# Mutations in a minibinder against a DUF2237 domain-containing protein

Target, DUF2237 domain-containing protein: MKLVILTIFLFSIDVTSSKVEQTNVFGKRLQSCSTSPLTGYYRTGSCEWHGSSDYGVHTICAQMTNEFLAFTRSHGNDLSTSQNSSGFPGLHENDRWCLCAARWQEALAAKVAPPVILQATHRITLEYTKLSELRKNAYRNKNQRRMQPKK

Starting binder: NEETRKELDKLLKIQSKRFKKSFKKTGKMGKEEKKVMNILEKMPPSLMSEKELEKVIKALRKQLGL

Predicted structure:
Amino acid sequence: MKLVILTIFLFSIDVTSSKVEQTNVFGKRLQSCSTSPLTGYYRTGSCEWHGSSDYGVHTICAQMTNEFLAFTRSHGNDLSTSQNSSGFPGLHENDRWCLCAARWQEALAAKVAPPVILQATHRITLEYTKLSELRKNAYRNKNQRRMQPKK
Amino acid sequence: NEETRKELDKLLKIQSKRFKKSFKKTGKMGKEEKKVMNILEKMPPSLMSEKELEKVIKALRKQLGL
Repeated sequence: MKLVILTIFLFSIDVTSSKVEQTNVFGKRLQSCSTSPLTGYYRTGSCEWHGSSDYGVHTICAQMTNEFLAFTRSHGNDLSTSQNSSGFPGLHENDRWCLCAARWQEALAAKVAPPVILQATHRITLEYTKLSELRKNAYRNKNQRRMQPKK
Repeated sequence: NEETRKELDKLLKIQSKRFKKSFKKTGKMGKEEKKVMNILEKMPPSLMSEKELEKVIKALRKQLGL
């Protein structure tokens, strides 16, 4: 009976992720951001963070707007053009992408921050921006706008 | 190449400390930080060729004065 072998295999496949919990800004399980386009600094579809090698902290799951895409392009960050050599797909309106925290903050200061999917945004983001600012810019679908009937 | 990736990881850790300190102070990215950031936004190191890794390493060493 070789129970040790199973332990070794689990350790091998989980080396980097065992050090950093993947939780959202509410302290709950980090939800997927997008698999089409496939996003995440590690291209897992979730805005995971596994340490300081991602110094840009690509942890804000944001839904693209044409306004943000034009703005960030004019500030040296062209997310609209595909790059086949890197597999970067080029983003369009309504695509979801794990944005660099500083780029989101830059857009926030210019009042063009794209909507944020809070459940898919990693809690490490809170070292760079306030939860209150993320909540002010939270994505809301049609059903959420009608959660409470007015009196 | 494992040695190339270890060198990049070392430099990114140094860059991370500098960037965090600078960004918390100013709320802005420096010009050289944007260069490397723009590359990493589109192509994480796990997808880079050896040539691309060495290009990023050279840029980081120049920025860090190493």

All structures and effects described here come from computation, and none has been measured in an experiment.

## Step 1: leucine in place of Pro44

With leucine in place of Pro44, the binder is predicted to bind far worse than the starting design, which remains the incumbent. The proline lies in the loop after the binder's second helix and rests against the target's Tyr41. The variant cannot be placed reliably on the target, so its contacts are unknown. Proline restricts the backbone, and that stiffness may hold the loop in shape.

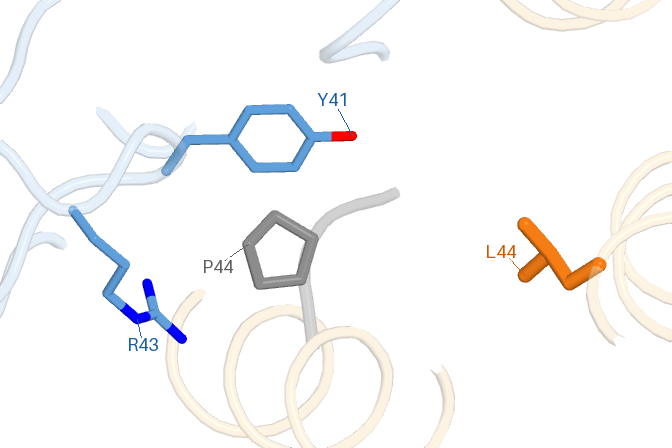
Leucine in place of Pro44 near the target's Tyr41 and Arg43, overlaid on the earlier design's pose, with the old side chain gray, the new one orange and target residues blue. These views use one predicted model apiece and draw its polar contacts as dashes; a bond that most other predictions lack is treated as absent in the text.

## Step 2: glycine in place of Met37

Glycine in place of Met37, in the second helix, leaves predicted binding about the same, and the incumbent stays. The methionine lies against the target's Tyr55, Gly56 and Cys100, while glycine retains only the backbone hydrogen bond to Tyr55. Despite its central location, the methionine side chain appears to contribute little overall.

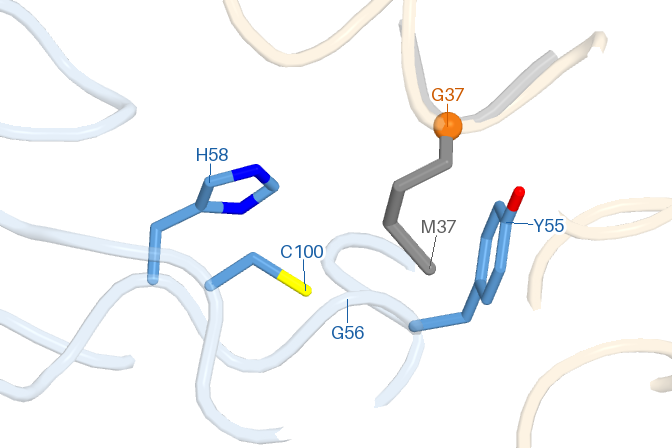
Glycine in place of Met37, with the target's Tyr55, Gly56, His58 and Cys100.

## Step 3: threonine in place of Leu47

Threonine in place of Leu47 makes no real difference to predicted binding and is not kept. This loop leucine only grazes the target's Arg43 and Ser86, and threonine makes no lasting contact, so there is probably little to lose. A new hydrogen bond from the binder's Ser16 to the backbone of the target's Ser52 brings no evident benefit.

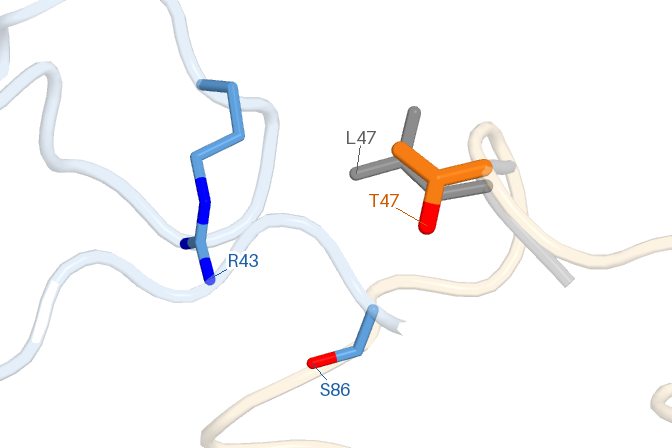
Threonine in place of Leu47, with the target's Arg43 and Ser86.

## Step 4: tyrosine in place of Leu12

Tyrosine in place of Leu12, in the first helix, is predicted to bind far worse than the incumbent. Both side chains touch the target's Ser53 and Tyr55, but in the variant the binder's Glu33 and Met37 lose their backbone hydrogen bonds to Tyr55. The larger ring may disturb how Tyr55 sits between the helices. Leucine stays.

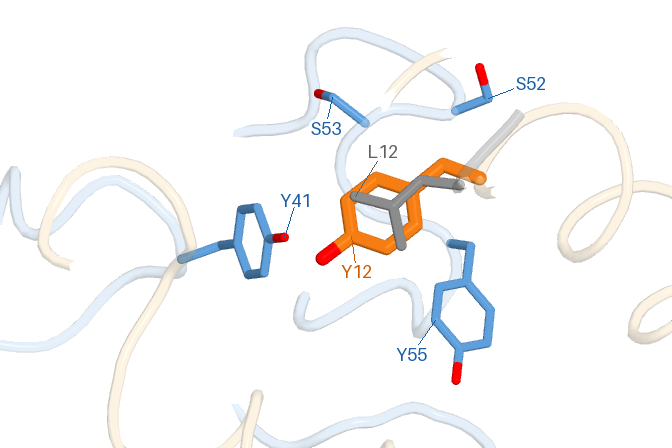
Tyrosine in place of Leu12, with the target's Tyr41, Ser52, Ser53 and Tyr55.

## Step 5: glutamine in place of Lys20, glutamate in place of Lys42

A variant with glutamine in place of Lys20 and glutamate in place of Lys42 is predicted to bind worse and is dropped. In the first helix, position 20 loses its salt bridge to the target's Glu127 and now only brushes Tyr128. In the second, position 42 gives up a hydrogen bond to the backbone of the target's Asp78 and puts a negative charge against Leu79, Phe88 and Trp97. Either change could be costly, and this step cannot separate them.

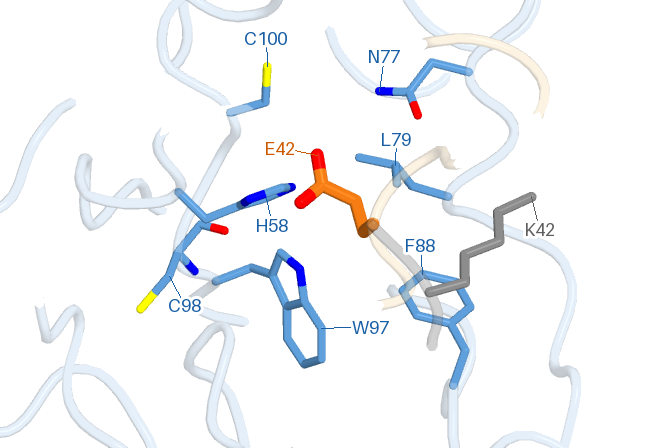
Glutamate in place of Lys42, with the target's His58, Asn77, Leu79, Phe88, Trp97, Cys98 and Cys100.

## Step 6: histidine in place of Lys42

Predicted binding is worse with histidine in place of Lys42, so the incumbent is unchanged. Histidine preserves the hydrogen bonds to the target's Arg43 and Asp78 and the contact with Phe88, and it also touches Gln83. These contacts do not explain the decline, though a rigid ring may fit here less easily than a flexible chain.

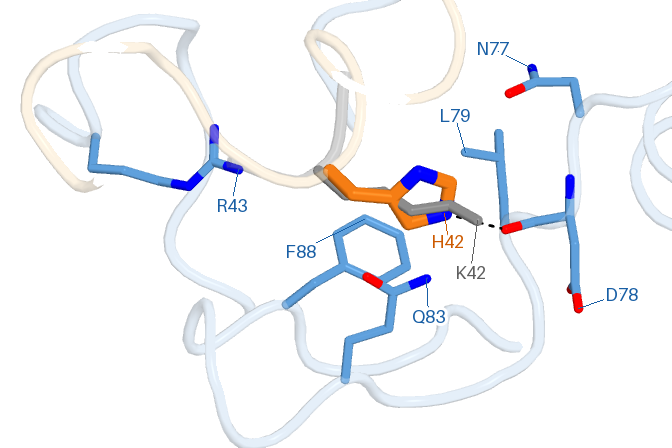
Histidine in place of Lys42, with the target's Arg43, Asn77, Asp78, Leu79, Gln83 and Phe88.

## Step 7: arginine in place of Lys13

With arginine in place of Lys13, the binder is predicted to bind about as well as the incumbent, which stands. Both residues are long and positively charged, and from this spot on the first helix each only skims the target's Ser52.

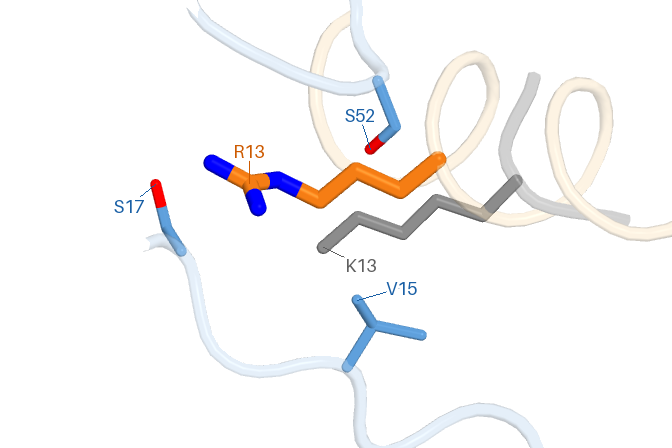
Arginine in place of Lys13, with the target's Val15, Ser17 and Ser52.

## Step 8: tryptophan in place of Leu12, phenylalanine in place of Gln15

Tryptophan in place of Leu12, together with phenylalanine in place of Gln15, is predicted to bind far worse, and neither is kept. Both original residues touch the target's Tyr55 from the first helix, and the variant has no dependable modelled arrangement on the target. Crowding around Tyr55 would agree with step 4, although neither mutation can be blamed individually.

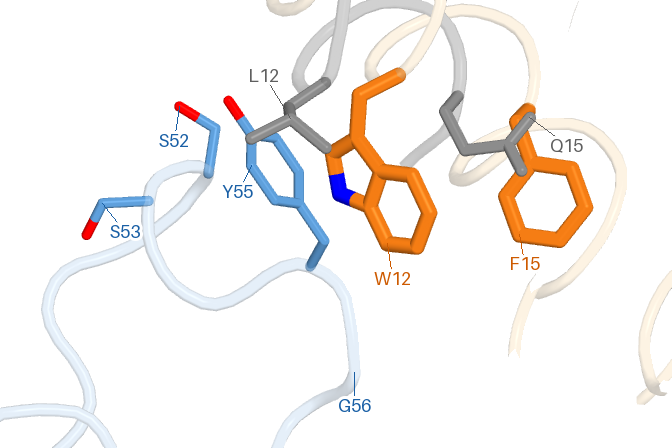
Tryptophan in place of Leu12 and phenylalanine in place of Gln15, with the target's Ser52, Ser53, Tyr55 and Gly56.

## Step 9: arginine in place of Lys24, threonine in place of Leu47

Combining arginine in place of Lys24 with threonine in place of Leu47 leaves predicted binding essentially level, and the incumbent holds. Position 24, in the first helix, stays at the fringe of the target's Glu127, and position 47 just reaches Ser86. Elsewhere, the binder's Asp9 gains a hydrogen bond to the target's Ser53, while the binder's Glu41 loses its bond to Trp97. Both mutated sites seem peripheral.

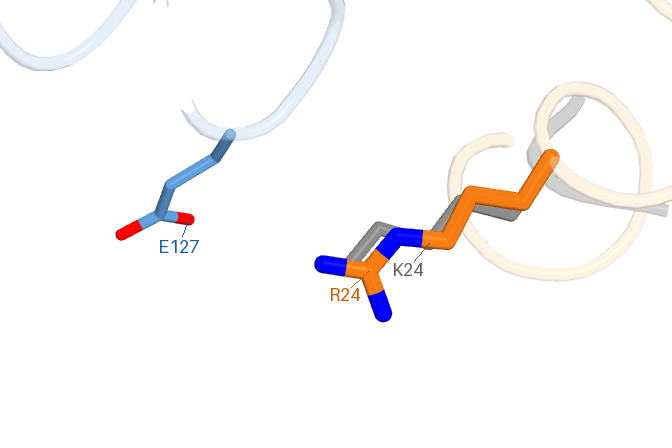
Arginine in place of Lys24, with the target's Glu127.

## Step 10: isoleucine in place of Leu40, tryptophan in place of Glu41

The binder is predicted to bind far worse with isoleucine in place of Leu40 and tryptophan in place of Glu41, so both second-helix mutations are discarded. Isoleucine still meets the target's Tyr55 and adds Tyr41. Tryptophan lies against the target's His58, Leu79, Phe88 and Trp97, but lacks the glutamate's hydrogen bonds to His58 and Trp97, and the binder's Lys42 loses touch with Phe88. Bulk may be a poor substitute for those polar contacts, though isoleucine, which suits helices less well than leucine, could share the cost.

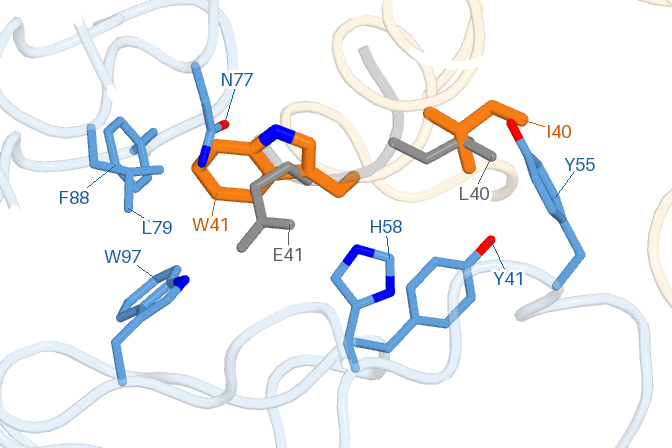
Isoleucine in place of Leu40 and tryptophan in place of Glu41, with the target's Tyr41, Tyr55, His58, Asn77, Leu79, Phe88 and Trp97.

## Step 11: glutamine in place of Glu41, methionine in place of Lys42

With glutamine in place of Glu41 and methionine in place of Lys42, the design is predicted to bind better and becomes the incumbent. Glutamine trades hydrogen bonds with the target's His58 and Trp97 for one with Asn77, stays against His58, and bonds to Arg43 through its backbone. Methionine gives up the bond to the target's Asp78 and lies against Gln83 and Phe88. Neutral, flexible side chains may be easier to bury in this partly hydrophobic patch, but the credit belongs to the pair.

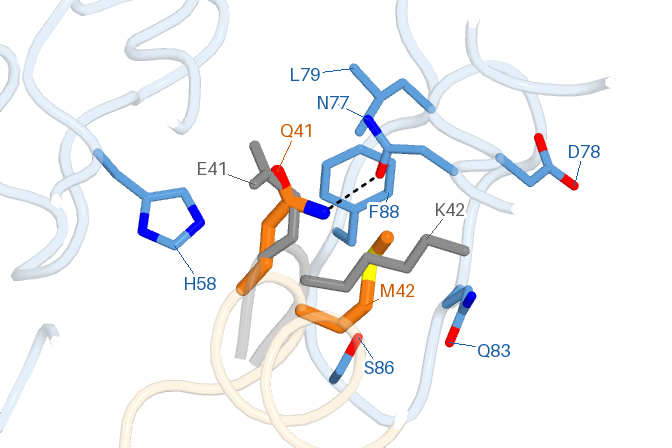
Glutamine in place of Glu41 and methionine in place of Lys42, with the target's His58, Asn77, Asp78, Leu79, Gln83, Ser86 and Phe88.

## Step 12: methionine in place of Glu33

Methionine in place of Glu33 is predicted to bind better than the incumbent and is carried forward. This second-helix position makes the same backbone hydrogen bond to the target's Tyr55 before and after, so the contacts do not account for the gain. One possibility is that an uncharged side chain is easier to accommodate near the aromatic ring.

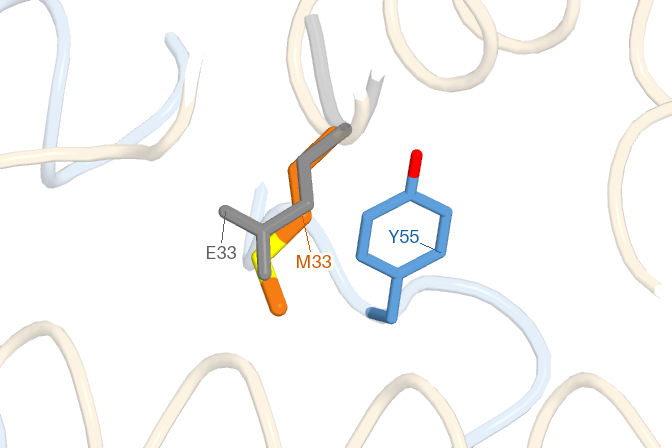
Methionine in place of Glu33, with the target's Tyr55.

## Step 13: tryptophan in place of Met29, aspartate in place of Gln41

Predicted binding becomes far worse with tryptophan in place of Met29 and aspartate in place of Gln41, and the incumbent is retained. Met29, in the loop between the first two helices, touches the target's Ala102 and Arg103, while Gln41 reaches His58 and Asn77. The variant's placement is too uncertain to read contacts from. Tryptophan may be too large, or aspartate too short and charged, or both.

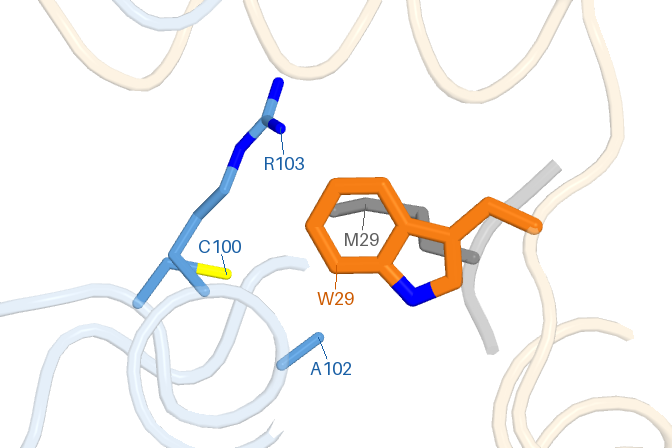
Tryptophan in place of Met29, with the target's Cys100, Ala102 and Arg103.

## Step 14: isoleucine in place of Val36, threonine in place of Met43

Isoleucine in place of Val36, paired with threonine in place of Met43, is predicted to bind worse and is set aside. Position 36, in the second helix, still touches the target's Tyr55, and position 43, in the following loop, still touches Ser86. With the same partners on both sides of the change, the cause is unresolved.

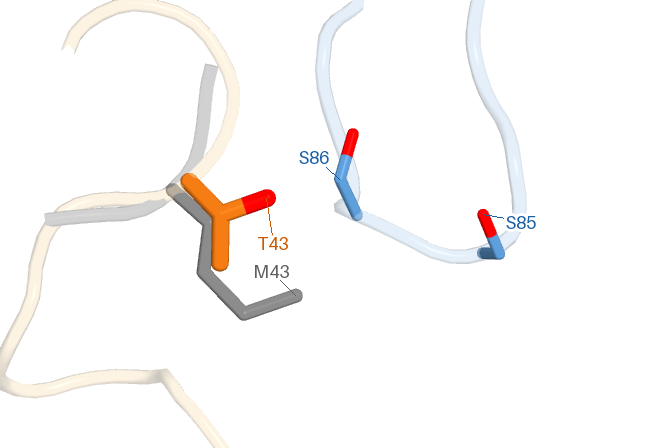
Threonine in place of Met43, with the target's Ser85 and Ser86.

## Step 15: tyrosine in place of Leu12

On the current incumbent, tyrosine in place of Leu12 is again predicted to bind far worse, and leucine remains. The leucine contacts the target's Ser53 and Tyr55, whereas this time the variant has no trustworthy docked position. The repeat on a different background strengthens the inference that there is too little room here for an aromatic ring.

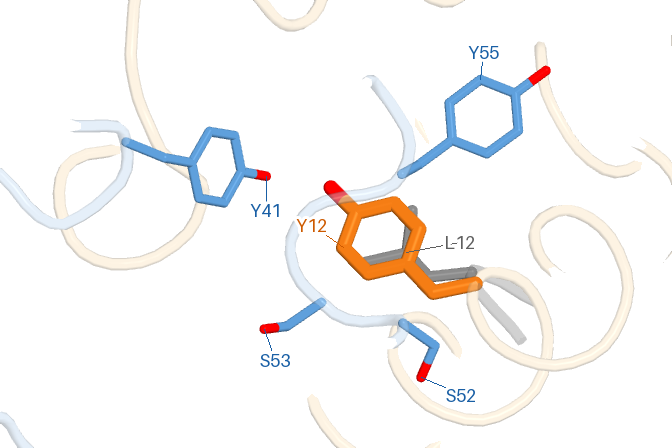
Tyrosine in place of Leu12, with the target's Tyr41, Ser52, Ser53 and Tyr55.

## Step 16: leucine in place of Phe23, arginine in place of Lys34

Leucine in place of Phe23 and arginine in place of Lys34 together leave predicted binding much as it was, and neither is adopted. In the first helix, leucine keeps the target's Ala102 and Tyr128 but no longer reaches Gln105. In the second, arginine loses the salt bridge to the target's Glu106 and remains near the like-charged Arg103. The binder's Phe19 also parts from Tyr128. These lost contacts appear dispensable, at least in this combination.

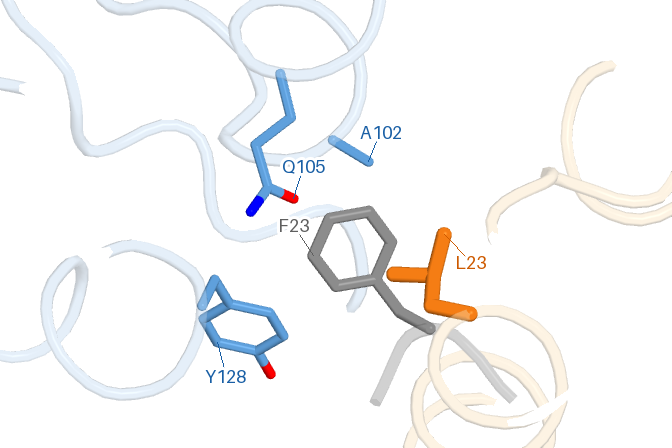
Leucine in place of Phe23, with the target's Ala102, Gln105 and Tyr128.

## Step 17: glutamate in place of Met37

With glutamate in place of Met37, the design is predicted to bind better and takes over as the incumbent. Glutamate keeps the backbone hydrogen bond to the target's Tyr55 and the contacts with Tyr55, His58 and Cys100, and adds a hydrogen bond to His58 and a salt bridge to Arg103. The binder's Met29 loses contact with Arg103, and its Asn38 no longer bonds to the backbone of the target's Gly76. Since glycine made little difference in step 2, this site seems to reward polar and charge pairing more than bulk.

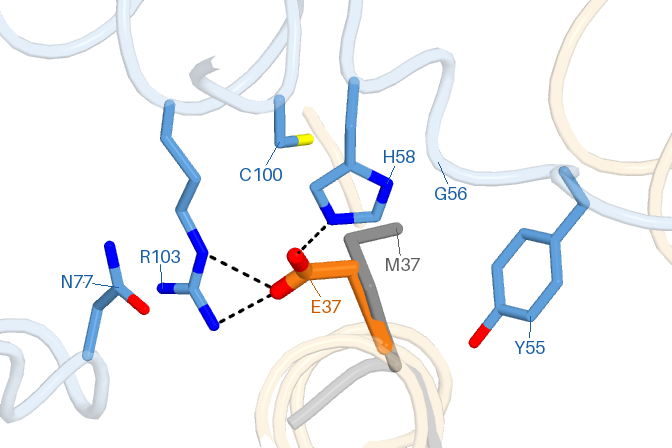
Glutamate in place of Met37, with the target's Tyr55, Gly56, His58, Asn77, Cys100 and Arg103.

## Step 18: tryptophan in place of Lys13

Tryptophan in place of Lys13 is predicted to bind about the same, so lysine stays. The ring makes fuller contact with the target's Ser52, but a small polar residue probably offers it little hydrophobic surface. As with arginine in step 7, the position appears tolerant.

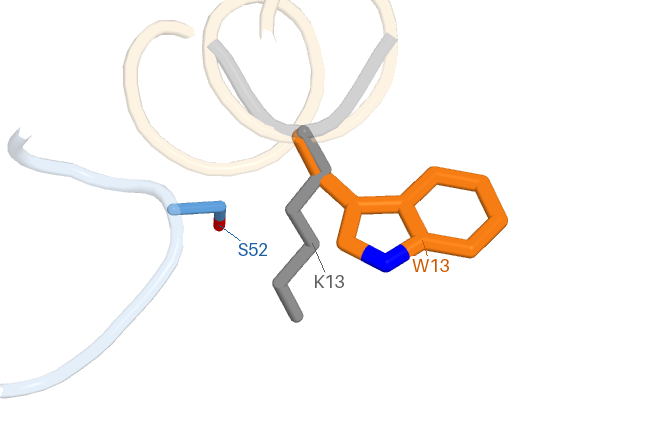
Tryptophan in place of Lys13, with the target's Ser52.

## The final design

The best design is the incumbent from step 17, with methionine in place of Glu33, glutamate in place of Met37, glutamine in place of Glu41 and methionine in place of Lys42. It is predicted to bind far better than the starting design, and its interface is modelled with confidence.

Final binder: NEETRKELDKLLKIQSKRFKKSFKKTGKMGKEMKKVENILQMMPPSLMSEKELEKVIKALRKQLGL

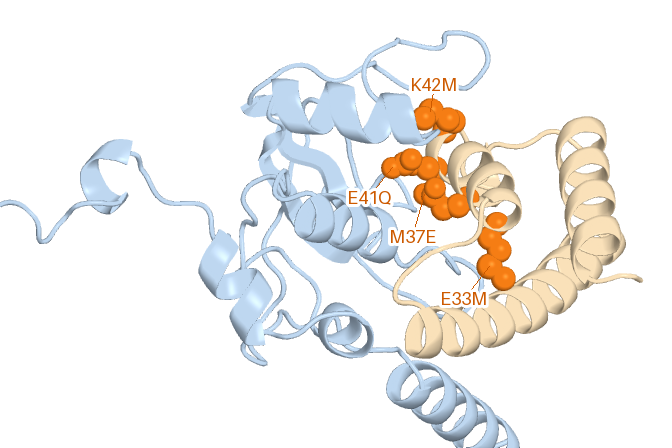
The final complex, with the target pale blue, the binder pale orange and the side chains that differ from the start as orange spheres.

## What the predictions favor against this target

The target's Tyr55 is the center of the modelled interface. The binder surrounds it with Leu12, Gln15, Ser16, Phe19, Val36, Glu37 and Leu40, and hydrogen-bonds to it through the backbone at positions 33 and 37. The predictions favor leucine over an aromatic residue at 12, and methionine over glutamate at 33.

Along the binder's second helix, they favor glutamate at 37, paired with the target's His58 and Arg103. They also favor the neutral combination of Gln41, which in the final model bonds to the target's Asn77 and Trp97, and Met42, against Gln83 and Phe88. Histidine at 42 is disfavored, and proline is preferred to leucine at 44.

On the other flank, the binder's Phe23 and Met29 cover the target's Ala102, and Lys20 pairs with Glu127, though none was tested alone. The same caution applies to tryptophan at 15's neighbor 12, phenylalanine at 15, tryptophan at 29, and tryptophan or aspartate at 41, all of which appear only in pairs with far worse predicted binding. The changes tried at the binder's peripheral positions 13, 24 and 47 make little difference. Overall, the predictions favor matching polarity and charge along the second helix and avoiding aromatic bulk at position 12, beside the target's Tyr55.